User: The target is the HicB-like antitoxin of toxin-antitoxin system domain-containing protein from Bacillota.

Target sequence: MKYNYYVEIIDINGHDRFIFRLPKELKVVEIFLNSDIQSEEIANRVLDYCTKVQNGMLEEDIINGNNCRVSIKPDYVQIQDRYAEDNDIVTIETSELMLLIDAFVLEKKKFIASNSAKK

Starting antibody Fv, numbered sequentially along each chain: VH: QVQLVQSGAEVKKPGSSVKVSCKASGGTFNDYAYSWVRQAPGQGLEYLGYIVPKRGKTNYNEKFKGRVTITADKSTSTAYMELSSLRSEDTAVYYCARDSTLRDDTGNAFDVWGQGTMVTVSS VL: DVVMTQSPLSLPVTLGQPASISCRSSQSEEPLTLRLQLNWFQQRPGQSPRRLIYKASNRASGVPDRFSGSGSGTDFTLKISRVEAEDVGVYYCMQMFKLPFTFGQGTKLEIK

Folding the sequences together gives this model.
């Protein structure tokens, strides 16, 4: 995995909130993960699509999430936050995005399990 | 009702080539990738490669690159696999199978297989 | 190439008893994605392969519910809760995550 990440747990009105953090240059990827990958089912669908595009079985296409517009290509993914004032598009290697989605899902599962143990 | 019907058994000499056909019926030919898999007698399954007829995209298992060619004819809804420079170890049943190229059709990978084509390579 | 390793390769089972087949992947990176592309096939004597399980745990249409798949990471299992005579054949796991797609060696299920 080329990019470092860390998990931040913040308290909002007595409730812990999970935040997945990436380097500054990948801020748009961070928004995509936290805002658009809302369930393991959604994560699995994106991962399956990435795999099929990498294997040449599917043509590249554009996916619109809650916040981000995502263009998946075999070698790289372009992600744009539709609510940002600038038109900056962040590019990340497709395989590295897939690793970050895997890590995000794993860390979120740990958070859910630990949060269930408190209550 | 989707079917994949393959061409008949072949007996070939070493050094020659074979071309196996796989005709799709009951569906939209251009919505699928067509893969080829072989099985030597008493052995397991081995992947050869695929074609996506809509785009002409192919991929070959490196083990067979240079000897295998996969093509398609959209007008007849038929995929083809040609294996050249045949050897006795190429004796096998050759299968075609389809995979959906549709984004939302993730549950249909290799859902339909052809009946198989026996290729025997002997002197 | 991703190597898929099945165990056992030969599985004699008494009719009505359970059977379990293991499949392990050499692919250690992106294990969640591997589960999404892990399939099981049945090949009865003299027949083409038939898909049983996709995405590690989902039964294909028309497959009896005595067949189940499970697993995560690199380790996957196909189970038959009660073996019937029609279950005789060879079972293959297959990964469709990285090209070339690869099969396990096969597990031959026989009735004792």
């Amino acid at each position: 995995m080329k990019y470092n990440y860390y998990v931040e747990i913040i308290d909002i009105n007595g409730h812990d909130r999970f935040i997945f953090r990436l380097p500054k240059e990948l801020k748009v990827v961070e928004i995509f993960l936290n805002s658009d990958i809302q369930s393991e089912e959604i994560a699995n669908r994106v991962l399956d699509y990435c795999t099929k595009v990498q294997n040449g079985m599917l043509e590249e296409d554009i996916i619109n999430g809650n916040n981000c517009r995502v263009s998946i290509k075999p070698d790289y993914v372009q992600i744009q936050d539709r609510y940002a004032e600038d038109n900056d598009i962040v590019t990340i290697e497709t395989s590295e995005l897939m690793l970050l989605i895997d890590a995000f899902v794993l860390e979120k599962k740990k958070f859910i399990a630990s949060n269930s143990a408190k209550k | 009702q989707v079917q994949l019907v393959q061409s008949g058994a072949e007996v070939k000499k070493p050094g020659s080539s074979v071309k196996v056909s796989c005709k799709a019926s009951g569906g939209t030919f251009n919505d699928y990738a067509y893969s080829w898999v072989r099985q030597a007698p008493g052995q397991g399954l081995e992947y050869l490669g695929y074609i996506v007829p809509k785009r002409g995209k192919t991929n070959y298992n490196e083990k067979f690159k240079g000897r295998v060619t996969i093509t398609a004819d959209k007008s007849t809804s038929t995929a083809y696999m040609e294996l050249s420079s045949l050897r006795s170890e190429d004796t096998a049943v050759y299968y075609c199978a389809r995979d959906s190229t549709l984004r939302d059709d993730t549950g249909n990978a290799f859902d339909v297989w052809g009946q198989g084509t026996m290729v025997t390579v002997s002197s | 190439d991703v190597v898929m390793t099945q165990s056992p390769l030969s599985l004699p089972v008494t009719l009505g008893q359970p059977a379990s087949i293991s499949c392990r992947s050499s692919q250690s990176e992106e294990p969640l994605t591997l589960r999404l592309q892990l399939n099981w096939f049945q090949q009865r004597p003299g027949q083409s392969p038939r898909r049983l399980i996709y995405k590690a745990s989902n039964r294909a249409s028309g497959v009896p519910d005595r067949f189940s798949g499970s697993g995560s990471g690199t380790d996957f299992t196909l189970k038959i809760s009660r073996v019937e005579a029609e279950d005789v054949g060879v079972y293959y796991c297959m990964q469709m995550f990285k090209l070339p797609f690869t099969f396990g060696q096969g597990t031959k299920l026989e009735i004792k």

Advisor: All structures and outcomes here are computational predictions about the interface, not measurements.

User: What does VH Val52→Tyr do?

Advisor: Val52, in CDR-H2, only grazes the target's Gly56. With tyrosine there, computed binding drops sharply, and the starting design remains the reference. No reliable pose is predicted for this candidate. One possibility is that a large aromatic ring cannot fit where the compact valine sits.

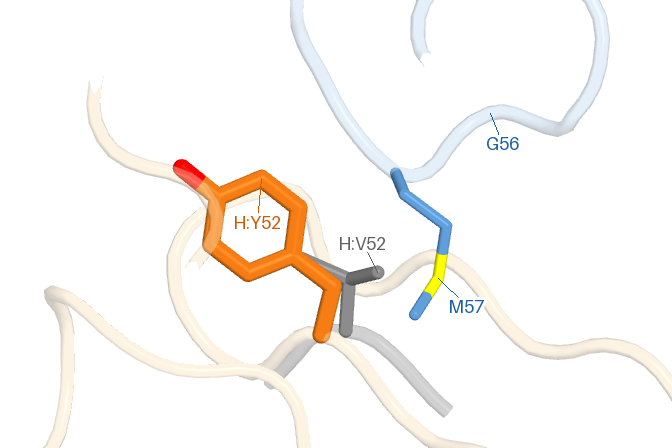
VH Val52→Tyr, with the old side chain in gray, the new one in orange, and target Gly56 and Met57 in blue. Dashes in these pictures mark polar contacts in a single prediction; only those that persist from model to model count as bonds in the text.

User: What about VL Leu36→Ser?

Advisor: This CDR-L1 leucine rests against Asn44 and Leu47 on a target helix. The modelled interaction gets much weaker, and the antibody can no longer be placed with confidence. Serine is short and polar, so it probably cannot supply the nonpolar surface that leucine offers the helix.

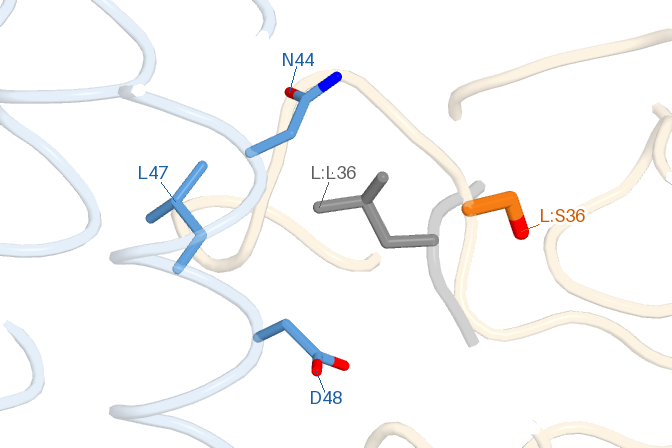
VL Leu36→Ser, overlaid on the reference pose, with target Asn44, Leu47 and Asp48.

User: And VL Phe101→Ser?

Advisor: Phe101, in CDR-L3, lies against the target's Asn55 and Met57. Computed binding goes far down, leaving no dependable pose to inspect. Aromatic rings pair well with methionine, and removing this one likely leaves a hollow in the interface.

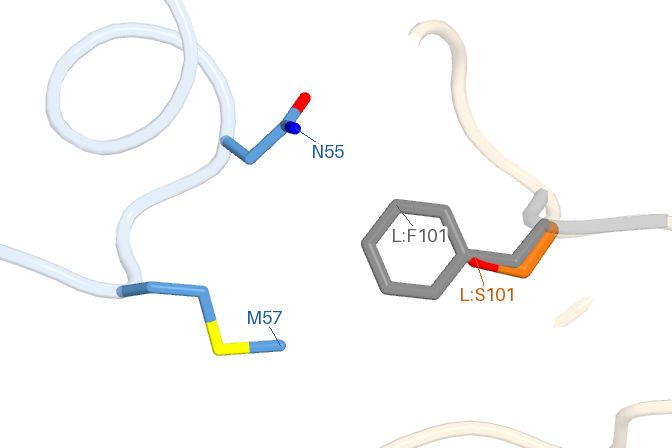
VL Phe101→Ser, superimposed on the reference pose, with target Asn55 and Met57.

User: How does VH Tyr50→Phe/Leu102→Phe/Arg103→Asn fare?

Advisor: Tyr50, in CDR-H2, hydrogen-bonds to the backbone of target Asn55 and leans on target Met57. In CDR-H3, Leu102 brushes target Leu58, while Arg103 lies against target Tyr49 and forms a salt bridge with target Asp61.

This candidate has a far weaker modelled interaction and no trustworthy pose. Phenylalanine lacks tyrosine's hydroxyl, and asparagine lacks arginine's reach and charge. Either loss could matter, as could the added bulk at VH 102, but their effects cannot be separated.

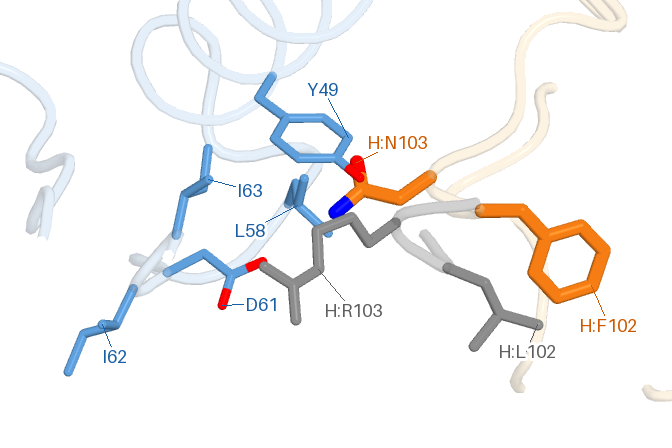
VH Leu102→Phe/Arg103→Asn, with target Tyr49, Leu58, Asp61, Ile62 and Ile63.

User: What happens with VL Lys98→Gln?

Advisor: Lys98, in CDR-L3, makes only glancing contact with target Asn55. Computed binding falls steeply, and the complex has no convincing arrangement. So faint a contact does not explain a change this large.

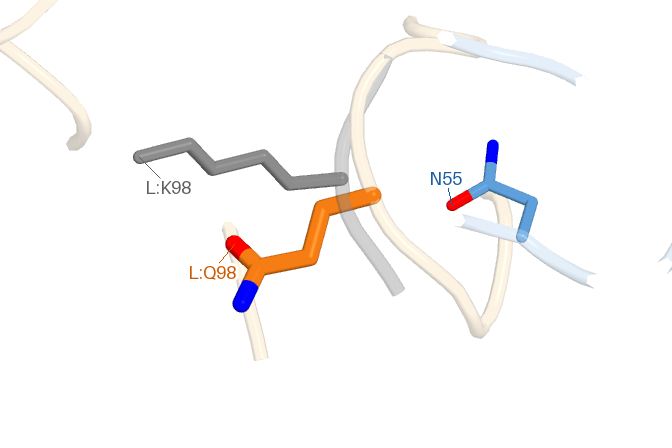
VL Lys98→Gln beside target Asn55.

User: How about VL Glu30→Leu?

Advisor: Glu30, in CDR-L1, sits against the target's Leu99. The modelled interaction gets stronger, and this candidate becomes the reference.

Leu30 touches both Met98 and Leu99 of the target, a greasy helical patch that plausibly suits a hydrocarbon side chain better than a carboxylate. Elsewhere, VL Leu32 gains a backbone hydrogen bond to target Asp102, while VL Phe101 loses its packing against target Asn55.

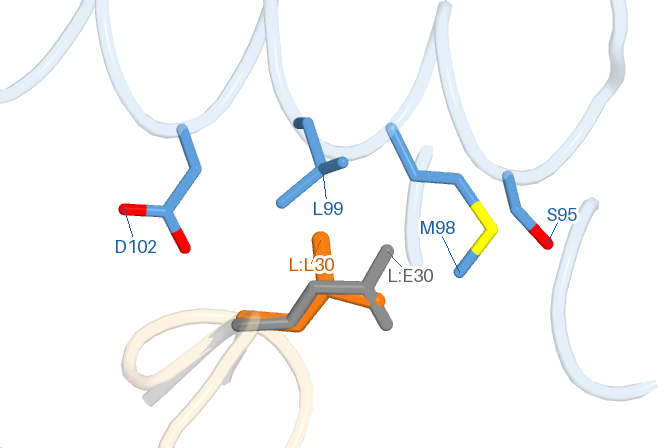
VL Glu30→Leu, with target Ser95, Met98, Leu99 and Asp102.

User: What does VH Leu102→Glu do?

Advisor: In the new reference, this CDR-H3 leucine hydrogen-bonds through its backbone to target Lys52. Computed binding is essentially unchanged, so the mutation is not kept. Glutamate makes the same bond, which suggests that the main chain matters more here than the side chain.

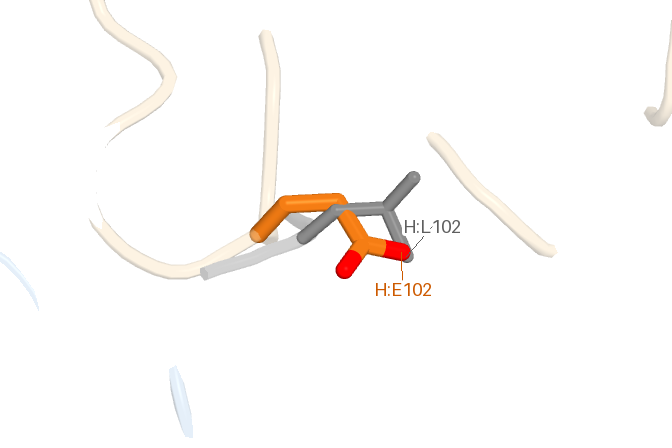
VH Leu102→Glu, with no target residue near enough to be drawn.

User: And VL Leu30→Asp?

Advisor: Leu30 is the CDR-L1 residue covering target Met98 and Leu99. Aspartate makes the modelled interaction much weaker, with no reliable pose, so leucine stays.

The original glutamate is also acidic, yet it does contact this patch. Its extra methylene may allow some packing while holding the charge clear, whereas the shorter aspartate would bring charge to a nonpolar surface with little packing in return.

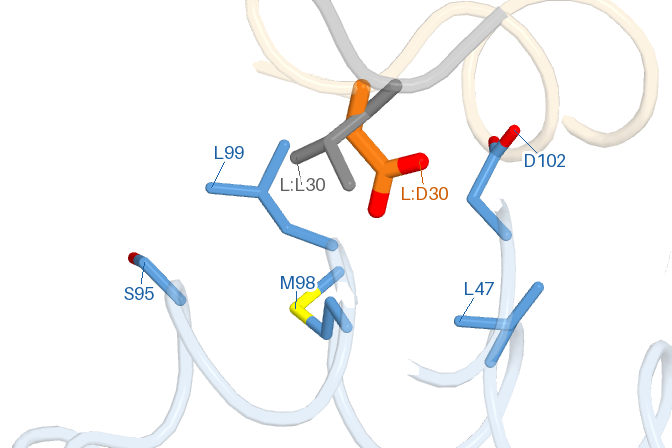
VL Leu30→Asp, overlaid on the reference pose, with target Leu47, Ser95, Met98, Leu99 and Asp102.

User: What comes of VL Leu99→Lys?

Advisor: The antibody's Leu99, in CDR-L3, presses against target Asn55. There is a large fall in computed binding, and the antibody's placement becomes uncertain. Lysine may fit this spot less snugly than the branched leucine, and partly burying its charge would be costly.

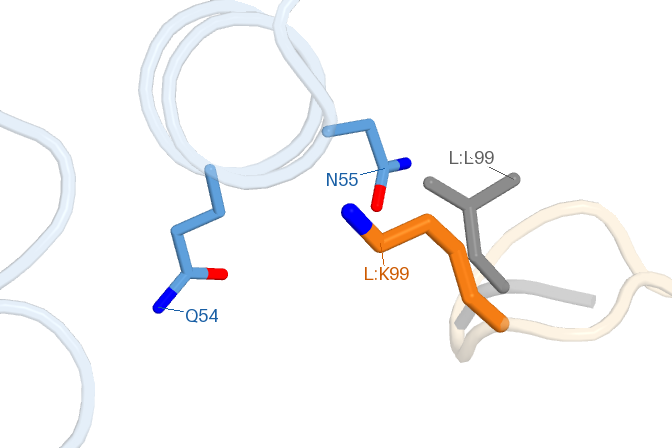
VL Leu99→Lys near target Gln54 and Asn55.

User: What about VL Met96→Gln?

Advisor: Met96, also in CDR-L3, only skims target Thr51 and Asn55. The modelled interaction holds about steady, and the reference keeps methionine. Glutamine is similar in length and skims the same residues, so its greater polarity probably has little to disturb.

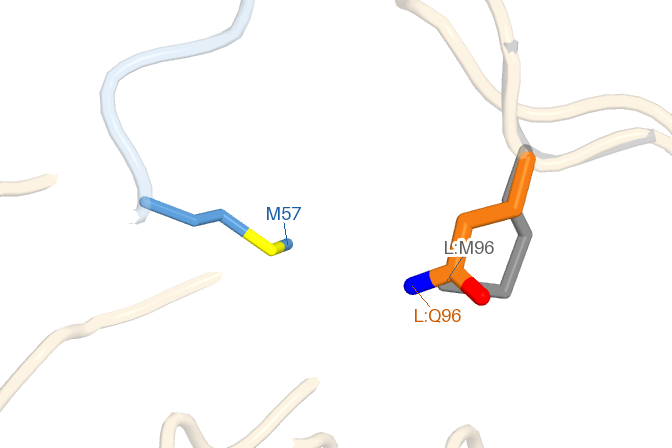
VL Met96→Gln, with target Met57.

User: How does VH Arg103→Trp/VL Arg35→Trp/VL Leu36→Ile turn out?

Advisor: In the reference, VH Arg103 lies against target Tyr49 and Asp61, with a hydrogen bond to the former and a salt bridge to the latter. It also hydrogen-bonds to the backbone of target Ile62. In CDR-L1, Arg35 just reaches target Glu40, and Leu36 rests on target Asn44.

Computed binding goes down sharply, and no credible pose emerges. Tryptophan cannot reproduce the charged network of VH Arg103, which makes that mutation a reasonable suspect, though either VL mutation could contribute.

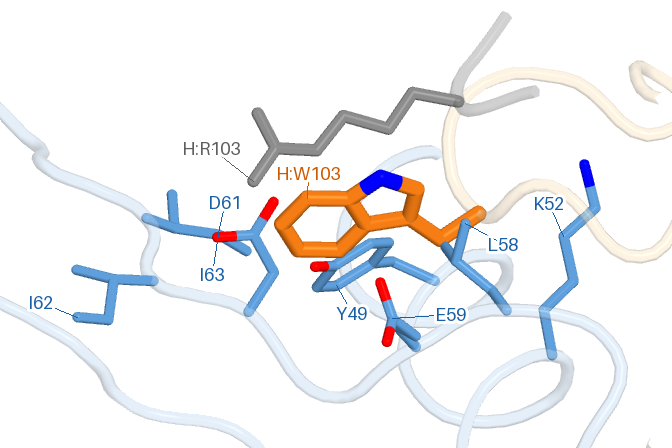
VH Arg103→Trp, laid over the reference pose, with target residues including Tyr49, Asp61 and Ile62.

User: And VH Ser100→Gly/VH Arg103→Lys/VL Phe97→Tyr?

Advisor: In CDR-H3, Ser100 grazes target Lys52, and Arg103 engages target Tyr49, Asp61 and Ile62. Phe97, in CDR-L3, hydrogen-bonds through its backbone to target Asn55. The modelled interaction gets weaker, so the reference stands.

Gly100 and Tyr97 preserve the contacts of the residues they replace, but Lys103 finds no lasting partner. VH Val52 and Asp99 gain packing against target Met57, while VL Pro31 loses its packing against target Asp102. Positive charge alone seems insufficient at VH 103, perhaps because arginine's flat guanidinium group can bond in several directions while lying against a ring. The accompanying mutations keep that reading tentative.

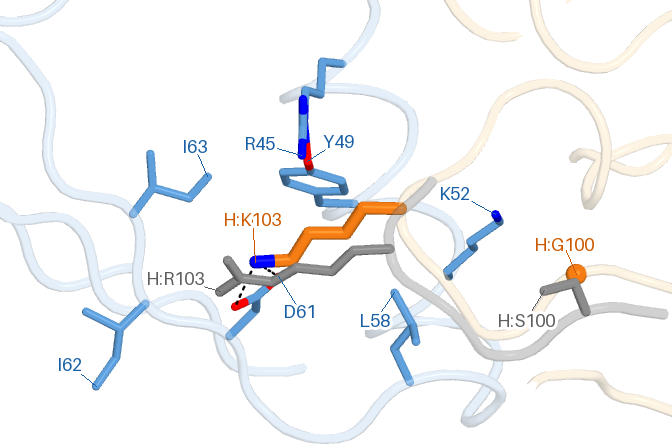
VH Ser100→Gly/Arg103→Lys, with target residues including Tyr49, Lys52, Asp61 and Ile62.

User: What happens with VH Arg55→Gln/VL Phe97→Thr/VL Leu99→Thr?

Advisor: Arg55, in CDR-H2, hydrogen-bonds to the target backbone at Gly56 and Met57 and lies along target Glu59. Both VL residues meet target Asn55, Phe97 through its backbone bond and Leu99 through packing. Computed binding goes down, and none of these mutations is kept.

VH Gln55 still meets target Glu59 but loses the bonds to the backbone. VL Thr97 loses its hydrogen bond too, only brushing target Thr51 and Asn55. VL Thr99 retains its packing, and VH Asp99 gains contact with target Met57. The missing hydrogen bonds may account for the decline, but no single mutation can be blamed.

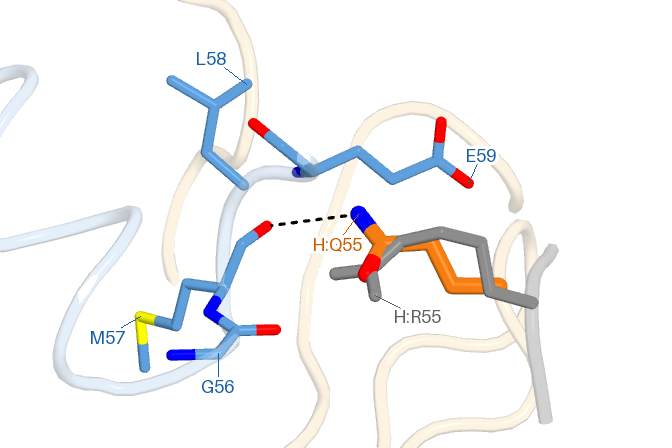
VH Arg55→Gln, with target Gly56, Met57, Leu58 and Glu59.

User: What about VH Arg55→Ser/VL Gln37→Tyr/VL Met96→Ala?

Advisor: VH Arg55 contacts the target loop at Gly56, Met57 and Glu59. Gln37, in CDR-L1, hydrogen-bonds to target Asp48 and rests on target Thr51, while VL Met96 lightly touches target Thr51 and Asn55. Together the mutations make the modelled interaction stronger, and all three pass into the new reference.

Tyr37 keeps glutamine's contacts and adds packing against target Asp48. VH Ser55 hardly reaches target Glu59, and VL Ala96 only grazes target Asn55. Elsewhere, VH Val52 settles against target Met57, and target Asp102 gains packing from VL Leu30 and a hydrogen bond from VL Thr33.

Tyrosine may help by covering more of the helix while still bonding to it, although no candidate isolates that effect. The hydrogen bonds of VH Arg55 appear dispensable in this combination.

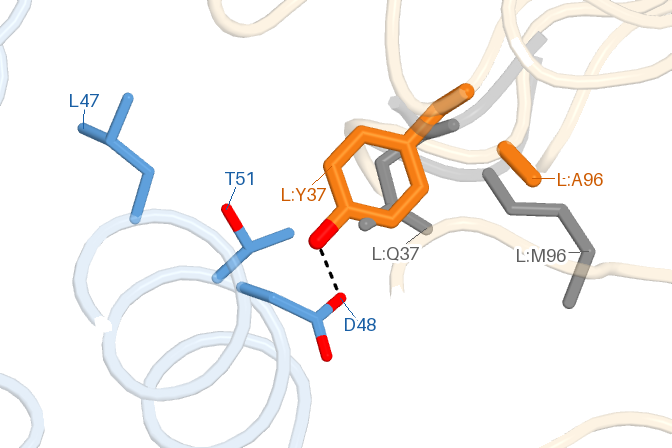
VL Gln37→Tyr/Met96→Ala, with target Leu47, Asp48 and Thr51.

User: What does VH Asp99→Tyr do?

Advisor: Asp99, in CDR-H3, sits against target Met57. Computed binding goes up, making this candidate the reference. Tyr99 has the same partner, so the contacts alone do not explain the gain, but an aromatic ring is probably a better neighbour for methionine than a charged carboxylate.

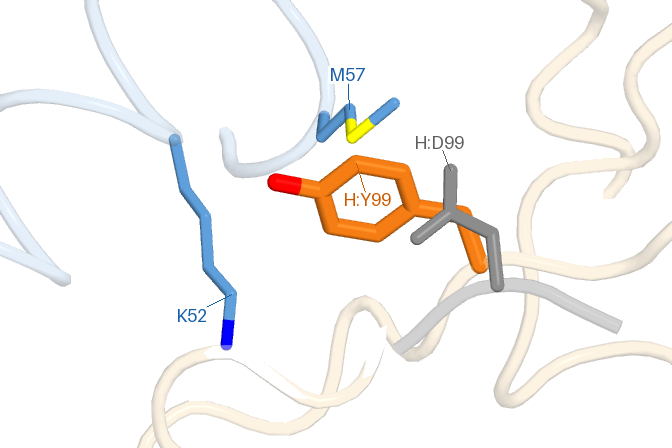
VH Asp99→Tyr, with target Lys52 and Met57.

User: Which candidate is best overall?

Advisor: It is the current reference, which carries VH Arg55→Ser/Asp99→Tyr and VL Glu30→Leu/Gln37→Tyr/Met96→Ala. Its computed binding is far above that of the starting design, and its interface is predicted with confidence.

Its sequence is: VH: QVQLVQSGAEVKKPGSSVKVSCKASGGTFNDYAYSWVRQAPGQGLEYLGYIVPKSGKTNYNEKFKGRVTITADKSTSTAYMELSSLRSEDTAVYYCARYSTLRDDTGNAFDVWGQGTMVTVSS VL: DVVMTQSPLSLPVTLGQPASISCRSSQSELPLTLRLYLNWFQQRPGQSPRRLIYKASNRASGVPDRFSGSGSGTDFTLKISRVEAEDVGVYYCMQAFKLPFTFGQGTKLEIK

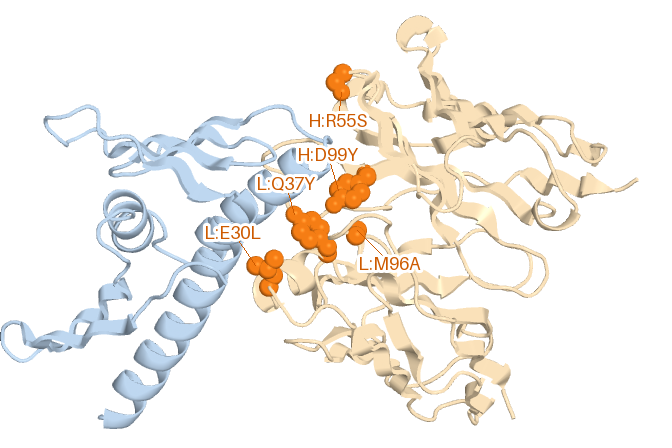
The whole final complex, with the target in pale blue, the antibody in pale orange, and side chains that differ from the start as orange spheres.

User: What does this target want from a binder?

Advisor: The predictions favor aromatic and nonpolar side chains in two areas. Target Met57 is surrounded by VH Tyr50, Val52, Tyr99 and Thr101 and VL Phe101, with VL Phe97 and Leu99 meeting nearby target Asn55. On the target helices, CDR-L1 supplies leucines: Leu30 for target Met98 and Leu99, Leu32 for target Leu47 and Val105, and Leu36 for target Asn44.

They also favor well-matched partners for the target's aspartates. VH Arg103 forms a salt bridge with Asp61, VL Tyr37 both covers and hydrogen-bonds to Asp48, and VL Thr33 and the neighbouring backbone bond to Asp102. There is some latitude at VH 102, which accepts glutamate, and at VL 96, which accepts glutamine.

The predictions argue against acidic residues at VL 30, serine at VL 36 or 101, lysine at VL 99, glutamine at VL 98 and tyrosine at VH 52. They also favor keeping VH Arg103, since computed binding falls in every candidate that replaces it, though always alongside other mutations.